# A nanobody at a lysine of a Campylobacter copper-binding protein

A lysine projected from a strand of the Campylobacter copper-binding protein (DUF461 domain) and met both CDR1 and CDR3 of a designed nanobody. Every structure and outcome in this account was computed, not measured.

Target sequence: MKKLFVFFIFLTYCFSGEIEISNVFAKQTMDHKNGAVFMDITNNLEADVKIIGASSSAYEAVELHTHKIMDNMMAMVKINDIDIPKDSTIKLMPKGLHFMLFGAKKEINNNKGIDLTINFNTGKSVTIKNILLFDAKKKLFLEK

Starting nanobody: EVQLVESGGGLVQAGGSLRLSCVASGIILSNWGTAWYRQPPGNERDWVATIDPGGADYADSVKGRFTVSRDNAKNTLYLQMNSLEPEDTATYYCWDDDDNIWGQGTLVTVSS

Computed backbone of the complex, before any changes:
């Protein structure tokens, strides 16, 4: 009994916990054509990994971006990958690392949200579904 | 300290113009949604205009009369208000989405 419980717990951890994604939220531009996705990514693998790309069925393109300060102005800059060191959590957040969503193919059904598929240098991918998008003019509707 | 400070409000006759400014300090203004709201006397706060990477959008009541813009080098959001009407009388607030902070407001009074 005890040996079987220990073995089962160990296998479950090794199988399920390699890359964990949490605290996902997204924004869209007022014209509903572009957006951004933010999240926390935890690498529980024994090796460093990279995000090398992403896609969504709802958008023409998804890009990896960061912000940098140039002449006291904050600018968004496209990047090719995001490093995620082993045993670390990387925060993708406003004014930092994030996914840019370009060219919405249709008006977004915000009751259903969008999908995002994240590609890693390992050849594996993670898909997040039902990501809801928010914009500035709807903020007062969300406050009670 | 982090704050947004609006200025440029005042008393103006109907048909007139004002330009409002919102200067951020302690933060850099978000690229992801900065906006103007207004609160008419005795009423709830209403959305006026937003500017983000996709461009600008406006409430129907101000479309064609108001223009939102930014000067990132000055860390400042602007609202150009033309053809003002008495119904535009309100306290005007700026808002930064990423930091979820509001300014203290600037009063605009449009007399007939």
């Amino acid at each position: 009994m005890k040996k079987l419980f220990v073995f089962f717990i160990f296998l479950t951890y090794c199988f399920s916990g390699e890359i964990e994604i949490s605290n996902v939220f997204a924004k869209q531009t007022m014209d509903h054509k572009n957006g951004a996705v933010f999240m926390d990514i935890t690498n529980n693998l024994e090796a460093d990994v990279k995000i090398i790309g992403a896609s969504s069925s709802a958008y023409e393109a998804v890009e990896l971006h960061t912000h940098k300060i140039m002449d006291n102005m904050m600018a968004m800059v496209k990047i090719n990958d995001i490093d995620i060191p082993k045993d670390s959590t990387i925060k993708l957040m406003p004014k930092g690392l994030h996914f840019m969503l370009f060219g919405a193919k249709k008006e977004i059904n915000n009751n259903k949200g969008i999908d995002l598929t994240i590609n890693f240098n390992t050849g594996k991918s993670v898909t997040i579904k039902n990501i809801l998008l928010f914009d500035a003019k709807k903020k007062l509707f969300l406050e009670k | 300290e982090v704050q947004l400070v609006e200025s440029g409000g005042g008393l103006v006759q109907a048909g007139g113009s004002l330009r409002l400014s919102c200067v951020a300090s302690g933060i850099i203004l978000s690229n992801w949604g900065t906006a103007w709201y207004r609160q008419p006397p005795g009423n709830e706060r209403d959305w006026v205009a937003t500017i983000d990477p996709g461009g600008a959008d406006y409430a129907d009541s101000v479309k064609g009369r108001f223009t939102v813009s930014r000067d990132n080098a000055k860390n400042t959001l602007y609202l150009q208000m033309n053809s003002l009407e008495p119904e535009d009388t309100a306290t005007y607030y700026c808002w930064d989405d990423d930091d979820n902070i509001w300014g203290q407001g600037t009063l605009v009074t449009v007399s007939s």

Numbering ran sequentially along each chain, with no antibody scheme. The lysine, target K27, lay against binder W32 and formed salt bridges with binder D97 and D98. Each candidate carried script-chosen changes to the template, the best nanobody up to that point.

## CDR3 and the target's lysines

The first candidate combined G to N at position 54 with D to F at position 99. The glycine had grazed target T29 and D31, and the aspartate had paired with target K95. Versus the template, this was predicted to be the weaker binder. No reliable pose emerged, so neither change could be singled out.

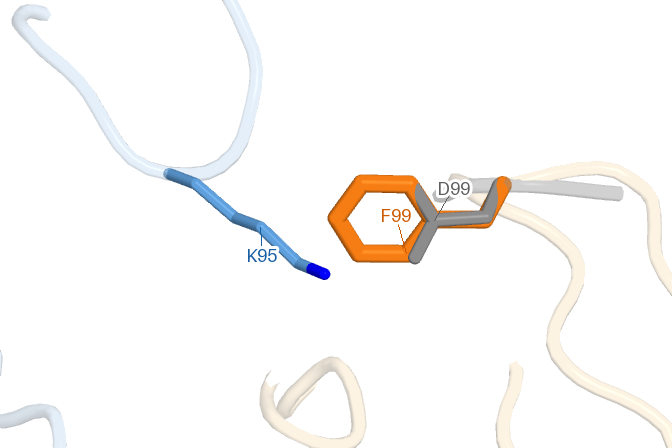
D to F at position 99, overlaid on the template's pose near target K95, with the old side chain gray, the new orange and target residues blue. Dashes in these pictures mark polar contacts in a single prediction; the text counts only contacts that most of the models share.

Next came S to G at position 30 and N to K at position 100, where the old residues had only brushed target K95 and K139, respectively. Together they gave a greatly improved predicted affinity, and both entered the template. Binder N31 gained a hydrogen bond to target H67, and the backbone of binder W32 gained one to target K27. Yet G30 made little contact and K100 sat near the like charge of target K27, so the changed residues' own contacts did not explain the gain.

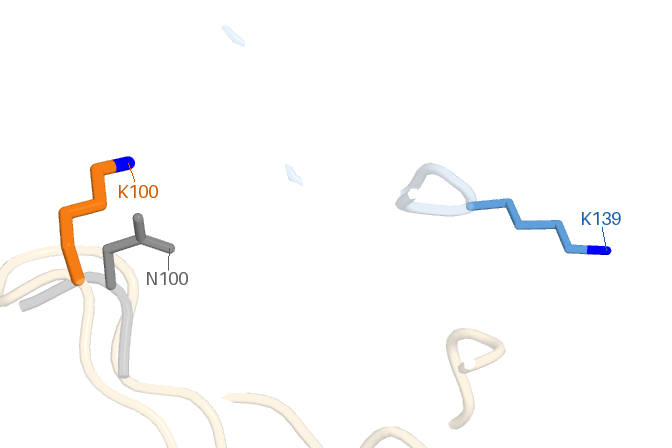
N to K at position 100, with target K139.

D to A at position 99 replaced the salt-bridge partner of target K95. The mutant was expected to bind less avidly than the template. Alanine scarcely reached the lysine, and binder W32 lost its backbone hydrogen bond to target K27. A nonpolar group may have suited this charged neighborhood poorly.

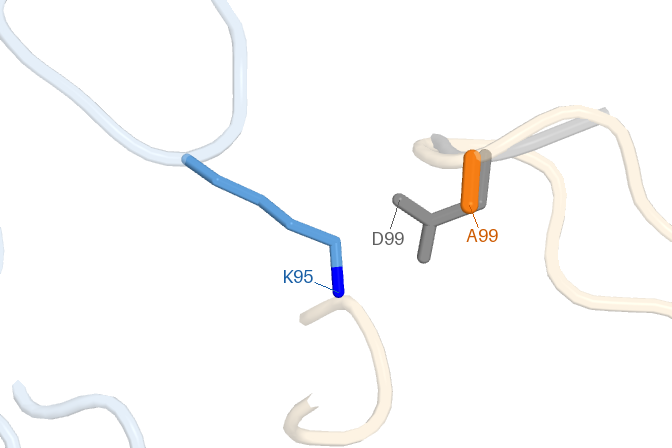
D to A at position 99, with target K95.

## The surface around target K27

D to F at position 97 exchanged a carboxylate, paired with target K27, for an aromatic ring. This variant was predicted to be the stronger binder and became the template. F97 lay against target F25, K27, F38, P94 and F134, while binder W32 also reached target F38. Burial of this nonpolar surface probably outweighed the lost salt bridges, including those of binder D57 and D98. A lysine offers a hydrocarbon stem as well as a charge.

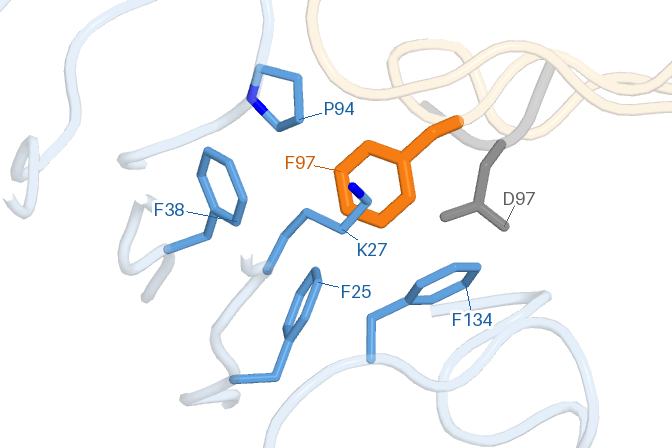
D to F at position 97, with target F25, K27, F38, P94 and F134.

F to Y at position 97 added a hydroxyl to the ring in that cluster. Predicted affinity was conserved, and the template kept phenylalanine. Tyrosine held target F25, K27 and F134 but not F38 or P94, suggesting that either ring covered enough of the patch.

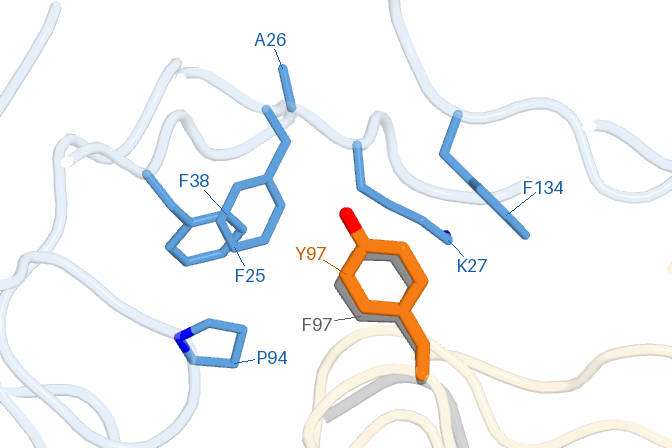
F to Y at position 97, with target F25, K27, F38, P94 and F134.

Another candidate joined W to S at position 32 with G to Y at position 54. The tryptophan had nestled against target K27, G35, A36, F38, M76 and M100, while the glycine skimmed target T29, M30 and D31. The mutant was expected to bind far less avidly, and it could not be placed with confidence. Losing the broad indole was a plausible cause, though the tyrosine may have contributed.

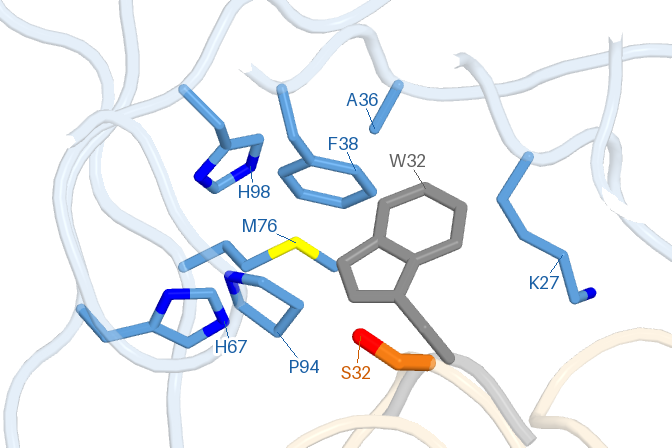
W to S at position 32, overlaid on the template's pose, with target K27, A36, F38 and M76.

## CDR2 and the target's methionines

P to L at position 53 altered a residue with no persistent target contact. Versus the template, the variant was predicted to be the stronger binder, and it was carried forward. Leucine reached target M76, although release from proline's backbone constraint could also have accounted for the gain.

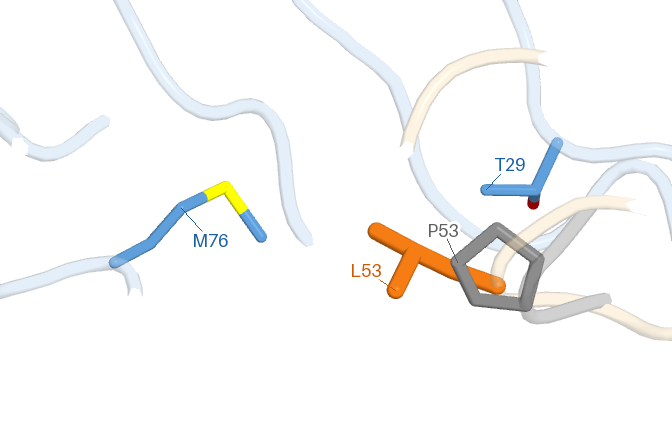
P to L at position 53, with target T29 and M76.

D to L at position 52 came with F to L at position 97. The aspartate had paired with target K27, rested on T29 and M30, and hydrogen-bonded to the M30 backbone; the phenylalanine had occupied the aromatic cluster. Predicted affinity was severely compromised. L52 kept the packing without the polar bonds, and L97 retained only target F134. Either loss could have been responsible.

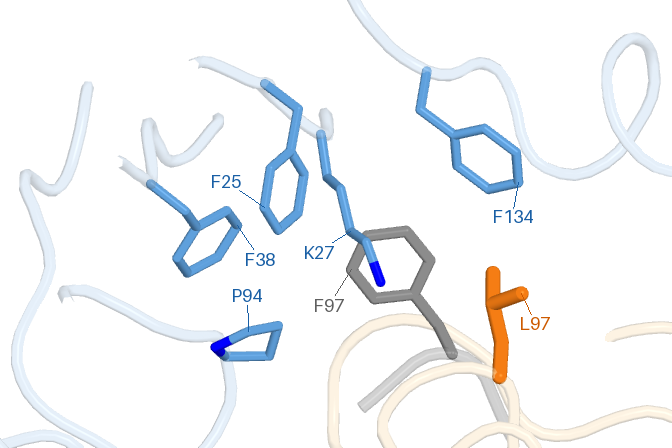
F to L at position 97, with target F25, K27, F38, P94 and F134.

L to A at position 53 shortened the side chain resting on target M76. The mutant was expected to bind about as well as the template, which kept leucine. Alanine made no lasting contact, so the earlier gain probably owed more to removing proline than to touching methionine.

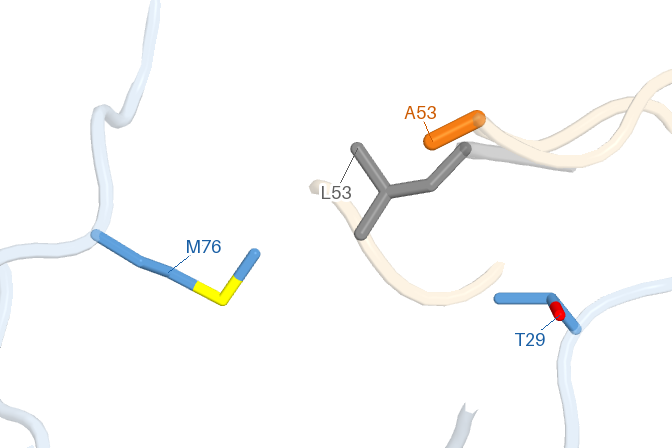
L to A at position 53, with target T29 and M76.

## The rim at target K144 and K95

K to Q at position 100 replaced a lysine that by then lay along target K144 and hydrogen-bonded to its backbone. The variant was predicted to be an equally good binder and was not adopted. Glutamine held no regular contact, which suggested that the lysine's contacts were dispensable.

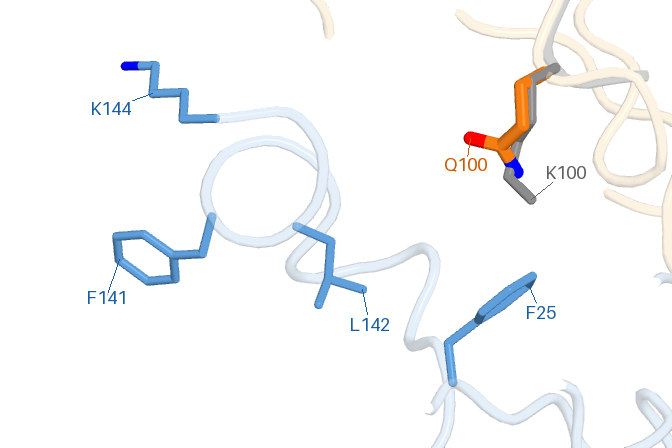
K to Q at position 100, with target F25, F141, L142 and K144.

D to S at position 99 revisited the aspartate paired with target K95. Computed affinity was conserved, and the template stood. Serine, like alanine earlier, hardly met the lysine, so the salt bridge appeared inessential. Its polarity or the different template might explain why serine fared better.

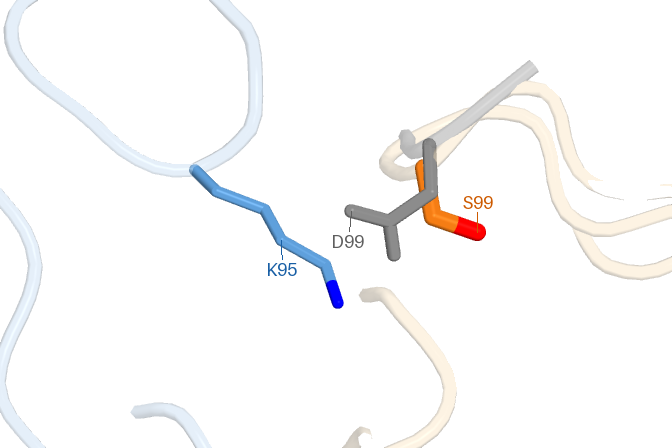
D to S at position 99, with target K95.

I to V at position 27 trimmed a CDR1 residue in glancing contact with target K95. The mutant was expected to bind much as the template did, and isoleucine stayed. Valine made the same faint contact, consistent with a peripheral position.

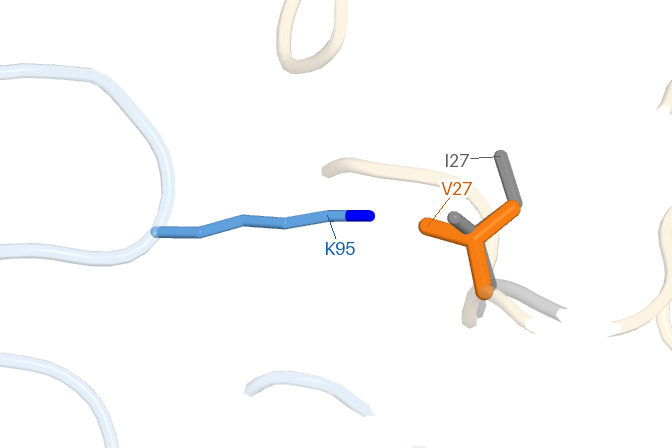
I to V at position 27, with target K95.

## The aromatic patch and the target's M30 loop

F to R at position 97 put a charged chain where the ring had met target K27, P94 and the phenylalanines. Versus the template, this was predicted to be the weaker binder. The pose shifted, and arginine formed a salt bridge with target E143 and a hydrogen bond to the target F134 backbone. These apparently did not repay the lost aromatic packing and the like charge beside target K27.

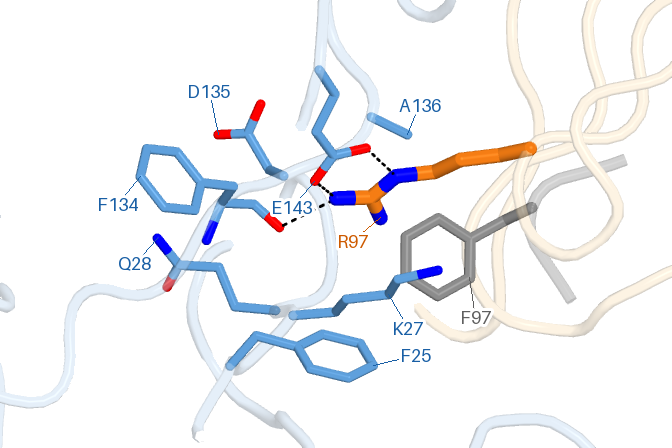
F to R at position 97, with target F25, K27, F134, D135, A136 and E143.

A to S at position 56 added a hydroxyl to a residue just within reach of target M30. Modelled affinity was conserved, and the template was retained. Serine remained equally marginal, probably too exposed for the hydroxyl to matter.

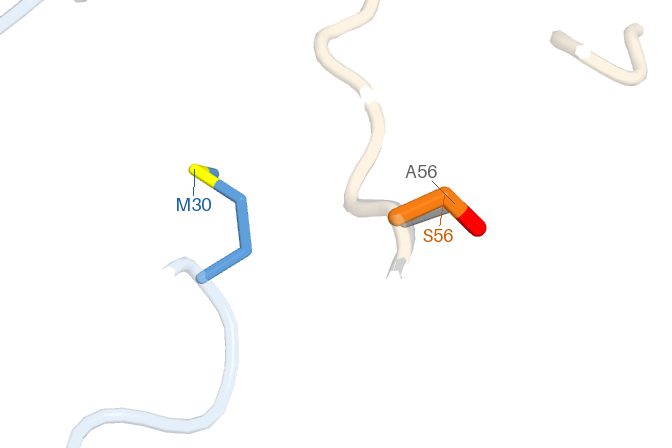
A to S at position 56, with target M30.

G to K at position 54 placed a long side chain where glycine had skirted target T29, M30 and D31. The mutant was expected to bind less avidly. Lysine leaned on target T29 and D31, but binder D52 lost its salt bridge to target K27 and its packing on T29, and binder L53 left target M76. The added bulk seemingly unsettled CDR2.

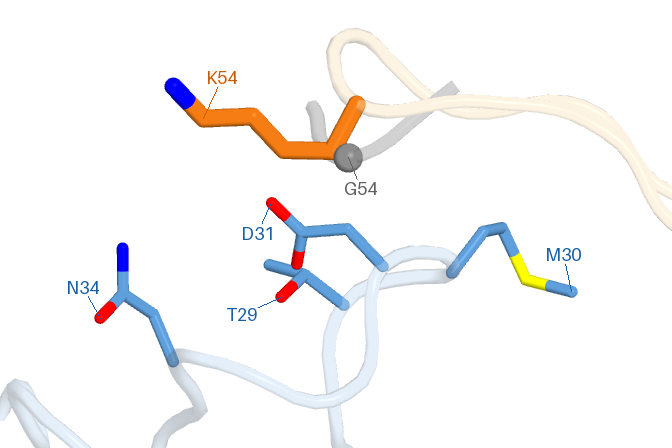
G to K at position 54, with target T29, M30, D31 and N34.

N to R at position 31 was paired with G to P at position 54. The asparagine had hydrogen-bonded to the backbone of target M74, and the glycine had lightly touched the target's M30 loop. This candidate was predicted to be a far weaker binder. R31 lay on target M76 without that bond, P54 met target T29 and D31, and binder L53 lost target M76. The missing bond, a stiffened CDR2 or both may have been to blame.

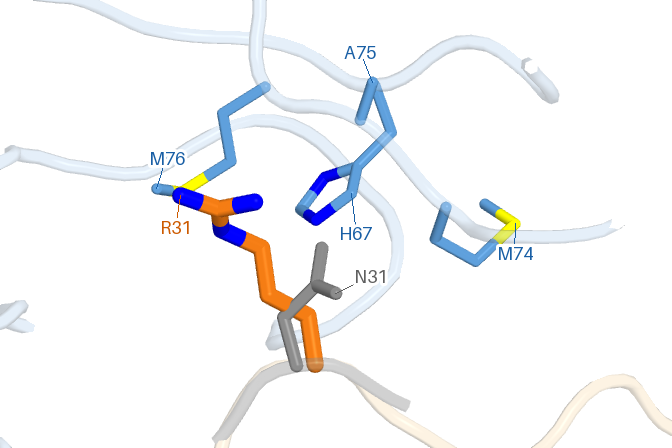
N to R at position 31, with target H67, M74, A75 and M76.

D to Y at position 52 replaced the carboxylate linking target K27 and the M30 backbone. Predicted affinity was severely compromised, and no dependable pose was found. A bulky, neutral ring presumably could not reproduce those short polar bonds.

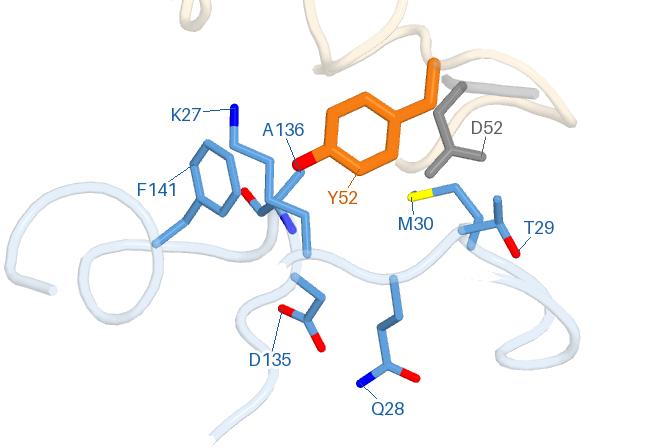
D to Y at position 52, with target K27, Q28, T29 and M30.

## The whole interface

The best design carried S to G at position 30, P to L at position 53, D to F at position 97 and N to K at position 100. It was predicted to bind far better than the starting nanobody, through a confidently modelled interface.

Final nanobody: EVQLVESGGGLVQAGGSLRLSCVASGIILGNWGTAWYRQPPGNERDWVATIDLGGADYADSVKGRFTVSRDNAKNTLYLQMNSLEPEDTATYYCWDFDDKIWGQGTLVTVSS

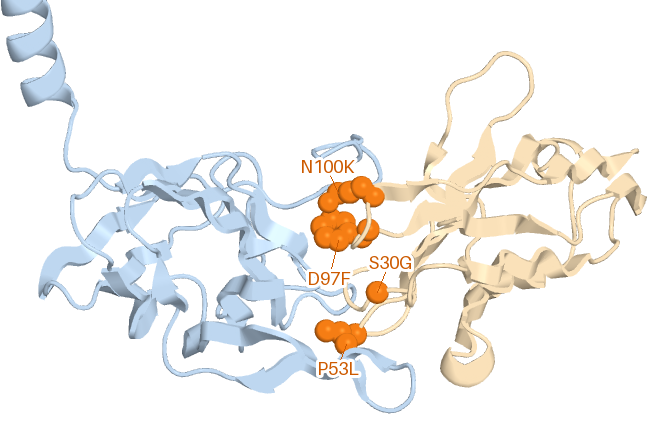
The final complex, with the target pale blue, the binder pale orange and side chains that differ from the start as orange spheres.

The predictions favored a binder that surrounded target K27 with both rings and charge: tryptophan at position 32, phenylalanine or tyrosine at 97, and aspartate at 52. They also favored glycine at 54 and leucine or alanine over proline at 53. The case for binder W32 and N31 rested on contacts and paired changes, and G30 and K100 were beneficial as a pair, although glutamine later served equally at 100. Binder positions 27 and 56 tolerated conservative changes, and 99 accepted aspartate or serine. The predictions disfavored charge at 97, alanine at 99, large neutral residues at 52 and added bulk at 54.